Our target is the integrase SAM-like N-terminal domain-containing protein from Gammaproteobacteria.

Target sequence: MITEKINKKPIIAEMREVMRRMNYAYKTENTYCDWVKRFIKFSGMKDRSELFEDSESKVETFLTDLTVRQNVAASTQNQAFNALVFLYKPKSKNRTTQPKKYQSKS

Starting minibinder: DEDEDDEDEFDENNPLLGLIDPESQREYRRLMRLLRIEYAELQELAQEAKEREENGEDSDDWEAALEEVRQKIQNIEEQIRRLIRRVFREIREQ

The two are predicted to dock like this:
């Protein structure tokens, strides 16, 4: 039996760390993390590696479901798309774009 | 035609909306609006075809219209897939 974690925590914690380093507001951080949690649940992903298997298809399916089934507003759809782009954006680029020596308020 | 009050404030200072280039963001918004319209049409045609079948009426014209709308939806979804693929490729190559 593998004892590795298969929860979303490592991904979500990593996202929060990056966003705090980039000086994102807490509301933005929570919004993006919530979108990523919904995406993972919608896609039935249980392992971190699944994020990188057919990712564009998974993203398309999730975003079109928001539009067609949930009838969400355009601003909400844009938030979801941006959150998923952030999820897949290479983290090394985010790290080299060091935010101002700003501190998290949490 | 309600672009004014539902205009996503594409604001390069707003991190919720500024990770995607403005042209791709605009194309995405347009494609999603079109998709919603065609799905609404699909639902309406399907309801009408069901009512004709329940009344014992010929529904062949509605079945043909359904197929045409399905083709439009497939085309829009292909465009969305291409857009997502392009956006993901660009963020990876930068």
């Amino acid at each position: 039996m593998i004892t590795e974690k298969i929860n979303k925590k490592p991904i979500i914690a990593e996202m929060r760390e990056v966003m705090r380093r980039m000086n994102y507001a807490y509301k933005t951080e929570n919004t993006y993390c919530d979108w990523v949690k919904r995406f993972i649940k919608f896609s039935g992903m249980k392992d971190r590696s699944e994020l990188f298997e057919d990712s564009e298809s998974k993203v398309e399916t999730f975003l079109t479901d928001l539009t067609v089934r949930q009838n969400v507003a355009a601003s909400t759809q844009n938030q979801a798309f941006n959150a998923l782009v952030f999820l897949y954006k290479p983290k090394s680029k985010n790290r080299t774009t060091q935010p101002k020596k700003y501190q998290s308020k949490s | 035609d309600e672009d004014e009050d539902d205009e996503d404030e594409f604001d390069e200072n707003n991190p919720l909306l500024g990770l995607i280039d403005p042209e791709s963001q605009r194309e995405y918004r347009r494609l999603m609006r079109l998709l919603r319209i065609e799905y609404a049409e699909l639902q309406e045609l399907a309801q009408e075809a069901k009512e004709r079948e329940e009344n014992g009426e010929d529904s062949d014209d509605w079945e043909a219209a359904l197929e045409e709308v399905r083709q439009k939806i497939q085309n829009i979804e292909e465009q969305i897939r291409r857009l997502i693929r392009r956006v993901f490729r660009e963020i990876r190559e930068q």

Every structure and outcome you'll hear about was computed rather than measured.

## Variant 1: L35Y

We begin in the binder's first helix, where L35Y replaced a leucine resting on target Thr64 and Val68. Relative to the starting design, this was predicted to be very detrimental to binding. Tyrosine kept Val68 but traded Thr64 for Thr67, and binder Met32 also lost Thr64. Perhaps the ring was too bulky.

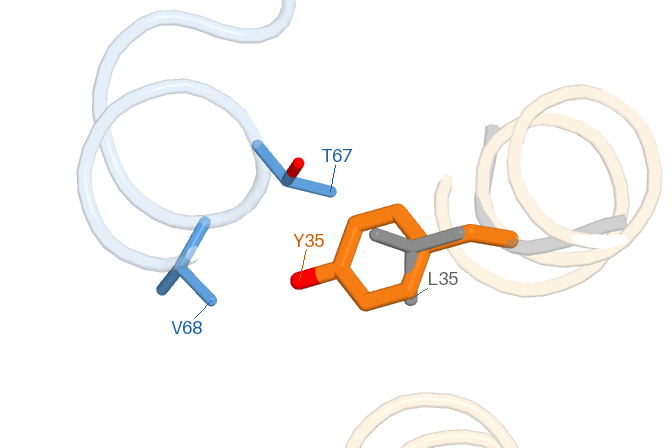
L35Y beside Thr67 and Val68, with the old side chain gray, the new orange and target residues blue. These views use one predicted model apiece and draw its polar contacts as dashes; the text follows the consensus of the predictions, so the two can differ.

## Variant 2: D6E/Y39W/Q94K

Of these binder positions, only Tyr39 had a steady partner, target Val68. With D6E/Y39W/Q94K, the target was expected to be held about equally tightly. Tryptophan still lay on Val68 and the other two sat free, which may explain the tie.

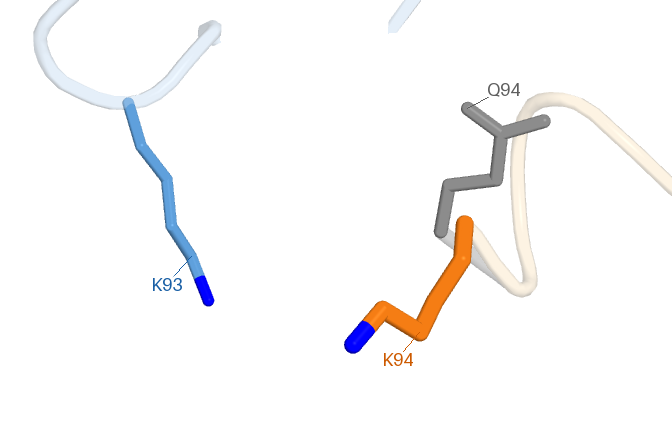
Q94K with target Lys93.

## Variant 3: R36P/Y39M/E93Q

Binder Arg36 had touched target Thr67 and hydrogen-bonded to Asn71 and the Val72 backbone. Binder Tyr39 met target Val68, while Glu93 had no partner. Predicted affinity after R36P/Y39M/E93Q was reduced. Proline lost arginine's contacts, methionine only grazed Val68, and the binder shifted. Proline, which donates no hydrogen bonds and strains helices, was my main suspect.

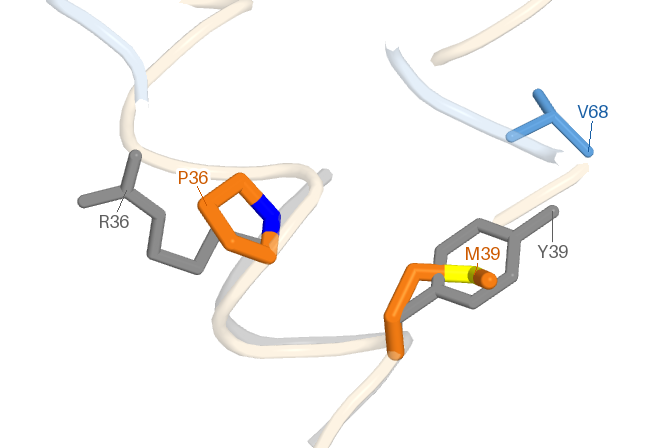
R36P/Y39M with target Val68.

## Variant 4: R92Y

In the binder's second helix, Arg92 just brushed target Glu56 and Pro90. The R92Y variant was modelled to bind about as strongly as the current lead. Tyrosine settled against Pro90, apparently too peripheral a contact to matter.

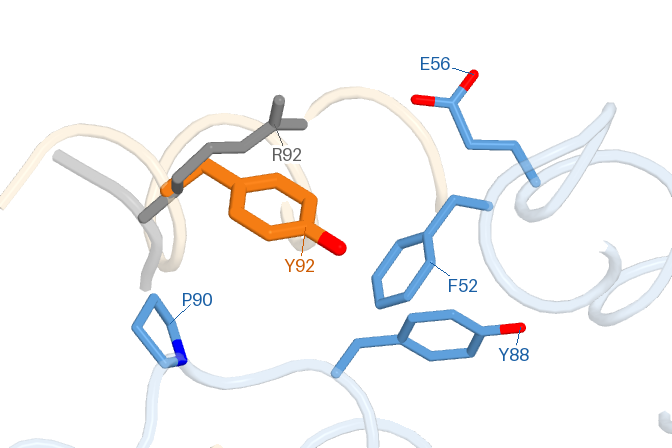
R92Y with target Phe52, Glu56, Tyr88 and Pro90.

## Variant 5: D8F/L19Y/R85N

Now to the binder's loop, where Leu19 nestled against target Tyr32, Asn82 and Phe86, its backbone bonding to Asn82. Binder Asp8 skimmed the surface, and Arg85 met target Glu56. D8F/L19Y/R85N was predicted to be detrimental. Tyr19 reached target Tyr24 and Lys89 but abandoned Tyr32 and Asn82, suggesting a poor fit, though the other edits may have contributed.

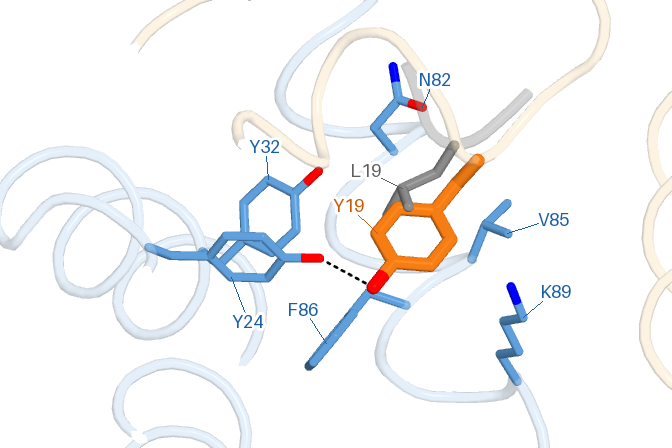
L19Y with target Tyr24, Tyr32, Asn82, Phe86 and Lys89.

## Variant 6: L16V/L19A/V87I

This variant changed binder Leu19 again, along with Leu16, which lay on target Thr28 and Tyr32, and Val87, which grazed target Phe81 and Val85. With L16V/L19A/V87I, a weaker hold was expected. Ile87 engaged Phe81, but Val16 kept only Tyr32, Ala19 touched only target Lys89, and the binder moved. The trimmed loop probably filled its site poorly.

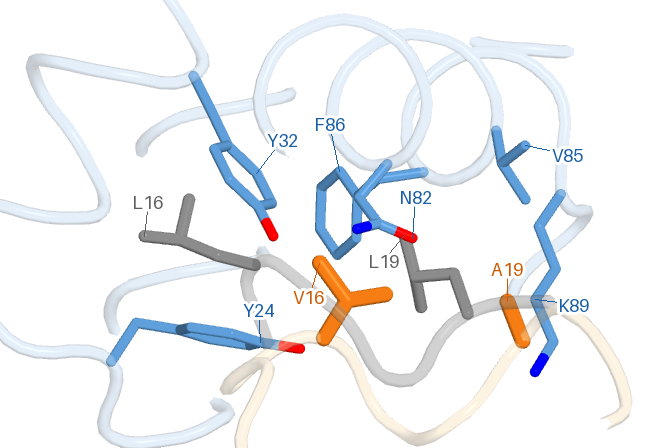
L16V/L19A with target Tyr32, Asn82, Phe86 and Lys89.

## Variant 7: I20H/R85K/E93W

Binder Ile20 sat on target Phe81, Asn82 and Val85; Arg85 touched target Glu56, and Glu93 was free. Computed affinity after I20H/R85K/E93W fell. Lys85 retained Glu56, but histidine found no stable contact and the binder shifted. A polar ring plausibly suited this largely greasy patch badly.

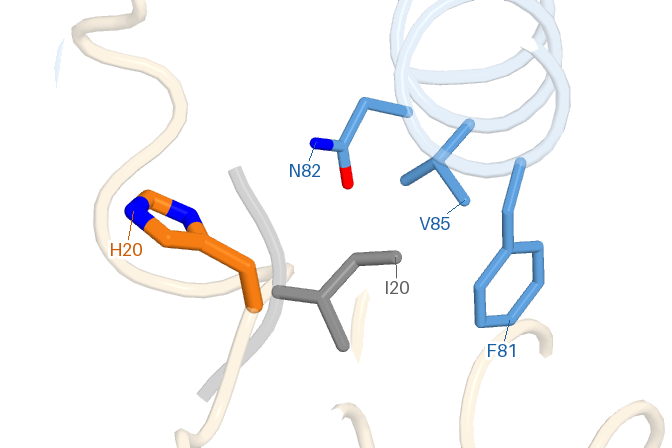
I20H with target Phe81, Asn82 and Val85.

## Variant 8: I20L

What about I20L alone, simply moving a methyl group over that same patch? This binder was predicted to bind more weakly than the current lead. Leucine kept only target Phe81, and binder Leu16 lost its backbone bond to target Tyr32. So shape seemed to matter as well as hydrophobicity.

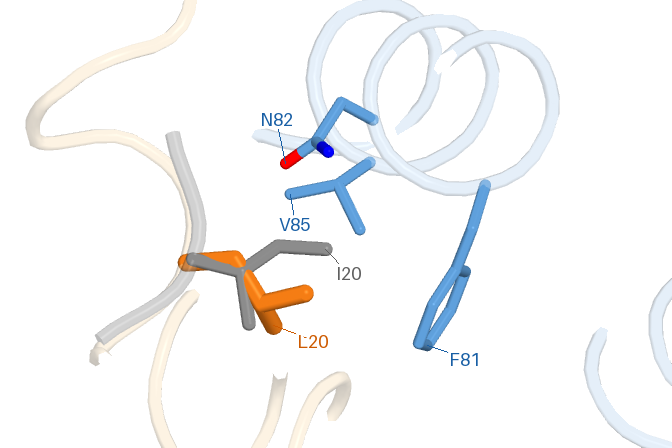
I20L with target Phe81, Asn82 and Val85.

## Variant 9: L19V

Still on the starting design, L19V shortened the leucine facing target Tyr32, Asn82 and Phe86. It was predicted to benefit binding, and became the current lead. Valine kept those partners and added target Val85, while binder Ile20 gained a backbone bond to Asn82. Compact branching probably seated the loop in a way that neither tyrosine nor alanine had.

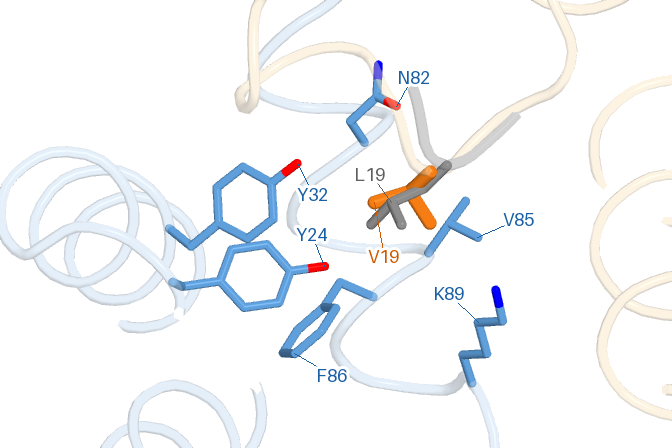
L19V with target Tyr32, Asn82, Val85 and Phe86.

## Variant 10: R36E/Y39K/E77A

Binder Arg36 still bonded to target Asn71 and Val72, Tyr39 met target Val68, and Glu77 brushed target Glu60. With R36E/Y39K/E77A, the predicted hold was far weaker. Lys39 made new hydrogen bonds, including one to Asn71, but Glu36 disengaged, the binder shifted and its Leu16 lost contacts. Like proline, glutamate presumably failed to replace arginine as a donor.

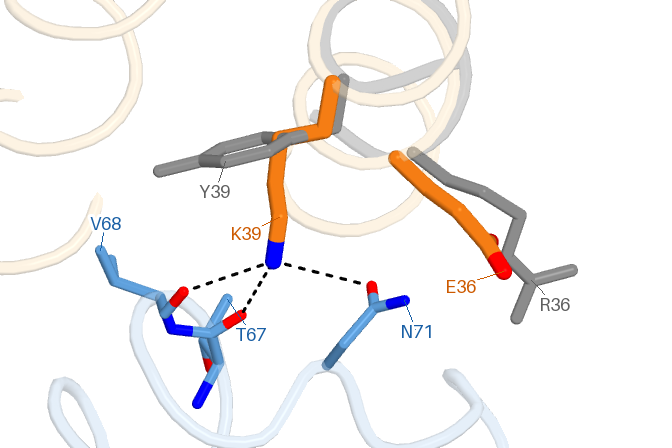
R36E/Y39K with target Thr67, Val68 and Asn71.

## Variant 11: L17N/I20V/Y28F

Binder Leu17 touched target Asn78 and Gln79, Ile20 occupied its familiar patch, and Tyr28 lay against target Leu63, Gln77 and Phe81, bonding to Gln77's backbone. Predicted affinity after L17N/I20V/Y28F improved, and all three were carried forward. Asn17 hydrogen-bonded to Asn78, Val20 preserved isoleucine's contacts, and Phe28 kept the ring's packing without the bond. A polar partner for Asn78 may have helped, but no edit was isolated.

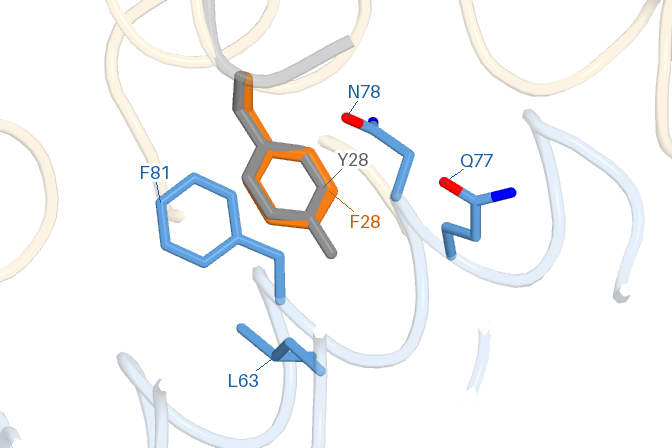
Y28F with target Leu63, Gln77, Asn78 and Phe81.

## Variant 12: V20Y

V20Y replaced that new valine, which contacted target Phe81, Asn82 and Val85. This variant was modelled to bind more weakly than the current lead. Tyrosine kept the packing and bonded to target Asn78, but lost the backbone bond to Asn82. Its bulk likely displaced the loop.

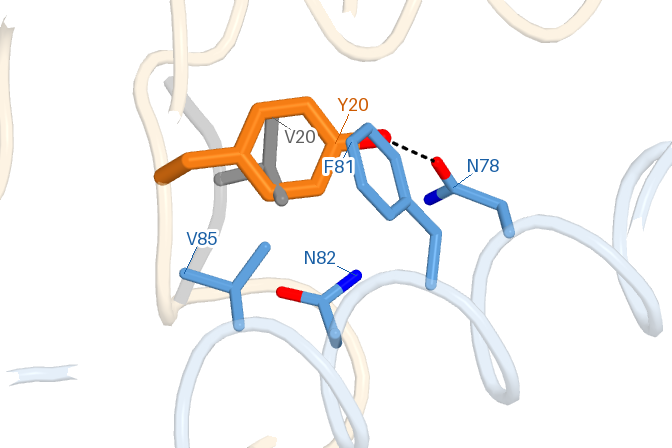
V20Y with target Asn78, Phe81, Asn82 and Val85.

## Variant 13: R29L/E77R/V87A

On the binder's helices, Arg29 hardly reached target Asn78, Glu77 grazed target Glu60, and Val87 touched target Val85. R29L/E77R/V87A was predicted to be beneficial, and became the current lead. Leu29 rested on target Ala74 and Asn78, Arg77 formed a salt bridge with Glu60, and Ala87 retained Val85. Turning charge repulsion into attraction was a tempting explanation, although the added packing could have mattered too.

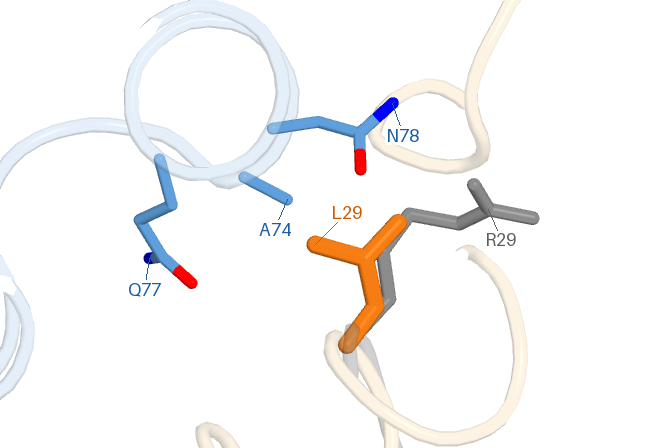
R29L with target Ala74, Gln77 and Asn78.

## Variant 14: R77Y/I84F/I91F

Here aromatic rings replaced the bridging Arg77, binder Ile84 on target Glu56, Val59 and Glu60, and binder Ile91 on target Val85 and Lys89. With R77Y/I84F/I91F, the target was expected to be held more weakly. All three rings made contact, Phe84 reaching target Leu63 and Phe81, but position 77's salt bridge vanished. That loss possibly outweighed the new packing.

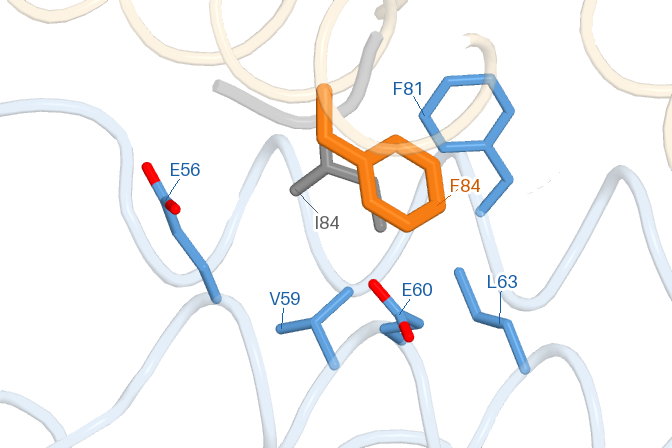
I84F with target Glu56, Val59, Glu60, Leu63 and Phe81.

## Variant 15: D8K/V20F/R77Y

Binder Asp8 was free, Val20 held target Phe81, Asn82 and Val85, and Arg77 paired with target Glu60. Computed affinity after D8K/V20F/R77Y dropped sharply. Phe20 kept only Phe81, Tyr77 left Glu60 for target Thr64, and the binder shifted. Disturbing the loop and the bridge together probably compounded the damage.

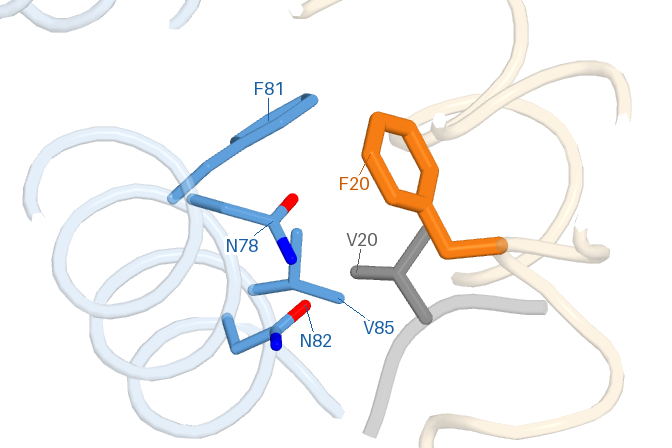
V20F with target Asn78, Phe81, Asn82 and Val85.

## Variant 16: Q94R

Q94R changed the binder's terminal residue, which lightly touched target Lys89. This variant was predicted to bind about as strongly as the current lead, and was not kept. Arginine found no lasting partner, presumably staying in solvent.

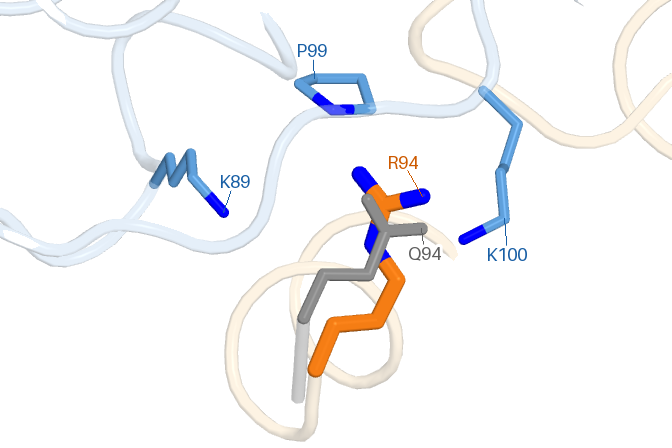
Q94R with target Lys89, Pro99 and Lys100.

## Variant 17: L16N/I84W/R92F

Binder Leu16 lay among target Thr28, Thr31, Tyr32 and Gln79; Ile84 met target Glu56, Val59 and Glu60; Arg92 touched target Pro90. L16N/I84W/R92F was predicted to be strongly detrimental. Trp84 spread across more surface and Phe92 kept Pro90, but Asn16 only bonded to target Asn82. The binder shifted, and its Val19 lost the backbone bond to Asn82. Losing the leucine anchor, crowding by tryptophan, or both could have been responsible.

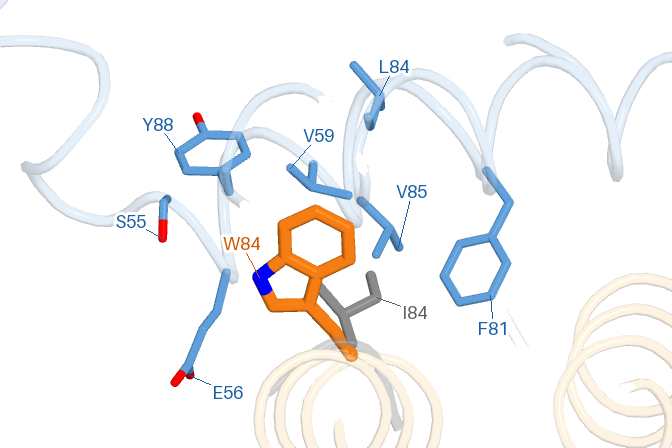
I84W with target Glu56, Val59, Phe81, Leu84, Val85 and Tyr88.

## What the target wants

The best design was variant 13, carrying L17N/L19V/I20V/Y28F/R29L/E77R/V87A, with far better predicted binding than the start.

Final sequence: DEDEDDEDEFDENNPLNGVVDPESQREFLRLMRLLRIEYAELQELAQEAKEREENGEDSDDWEAALEEVRQKIQNIREQIRRLIRRAFREIREQ

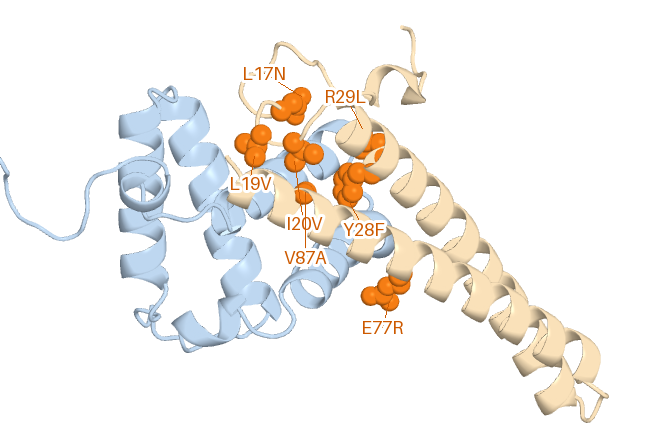
The final complex, with the target pale blue, the binder pale orange and changed side chains as orange spheres.

So what did the predictions favor? In the binder's loop, they favored leucine at 16 against target Tyr32, and small beta-branched residues at 19 and 20, their backbones bonding to target Asn82. Asparagine at 17 belonged to a winning combination.

Along the first helix, they favored an aromatic ring at 28 against target Phe81, leucines at 29 and 35, and arginine at 36 donating hydrogen bonds around target Asn71. Along the second, the best design set arginines at 77, 81 and 85 against target Glu60 and Glu56, with hydrophobic packing from 84, 88 and 91.

They argued against rings at 19, 20 and 35, leucine at 20, and giving up binder Leu16, Arg36 or Arg77, though several of those lessons came from combined edits. Single edits near the binder's C-terminus changed little. Above all, the predictions favored a snug loop and complementary charge over added bulk.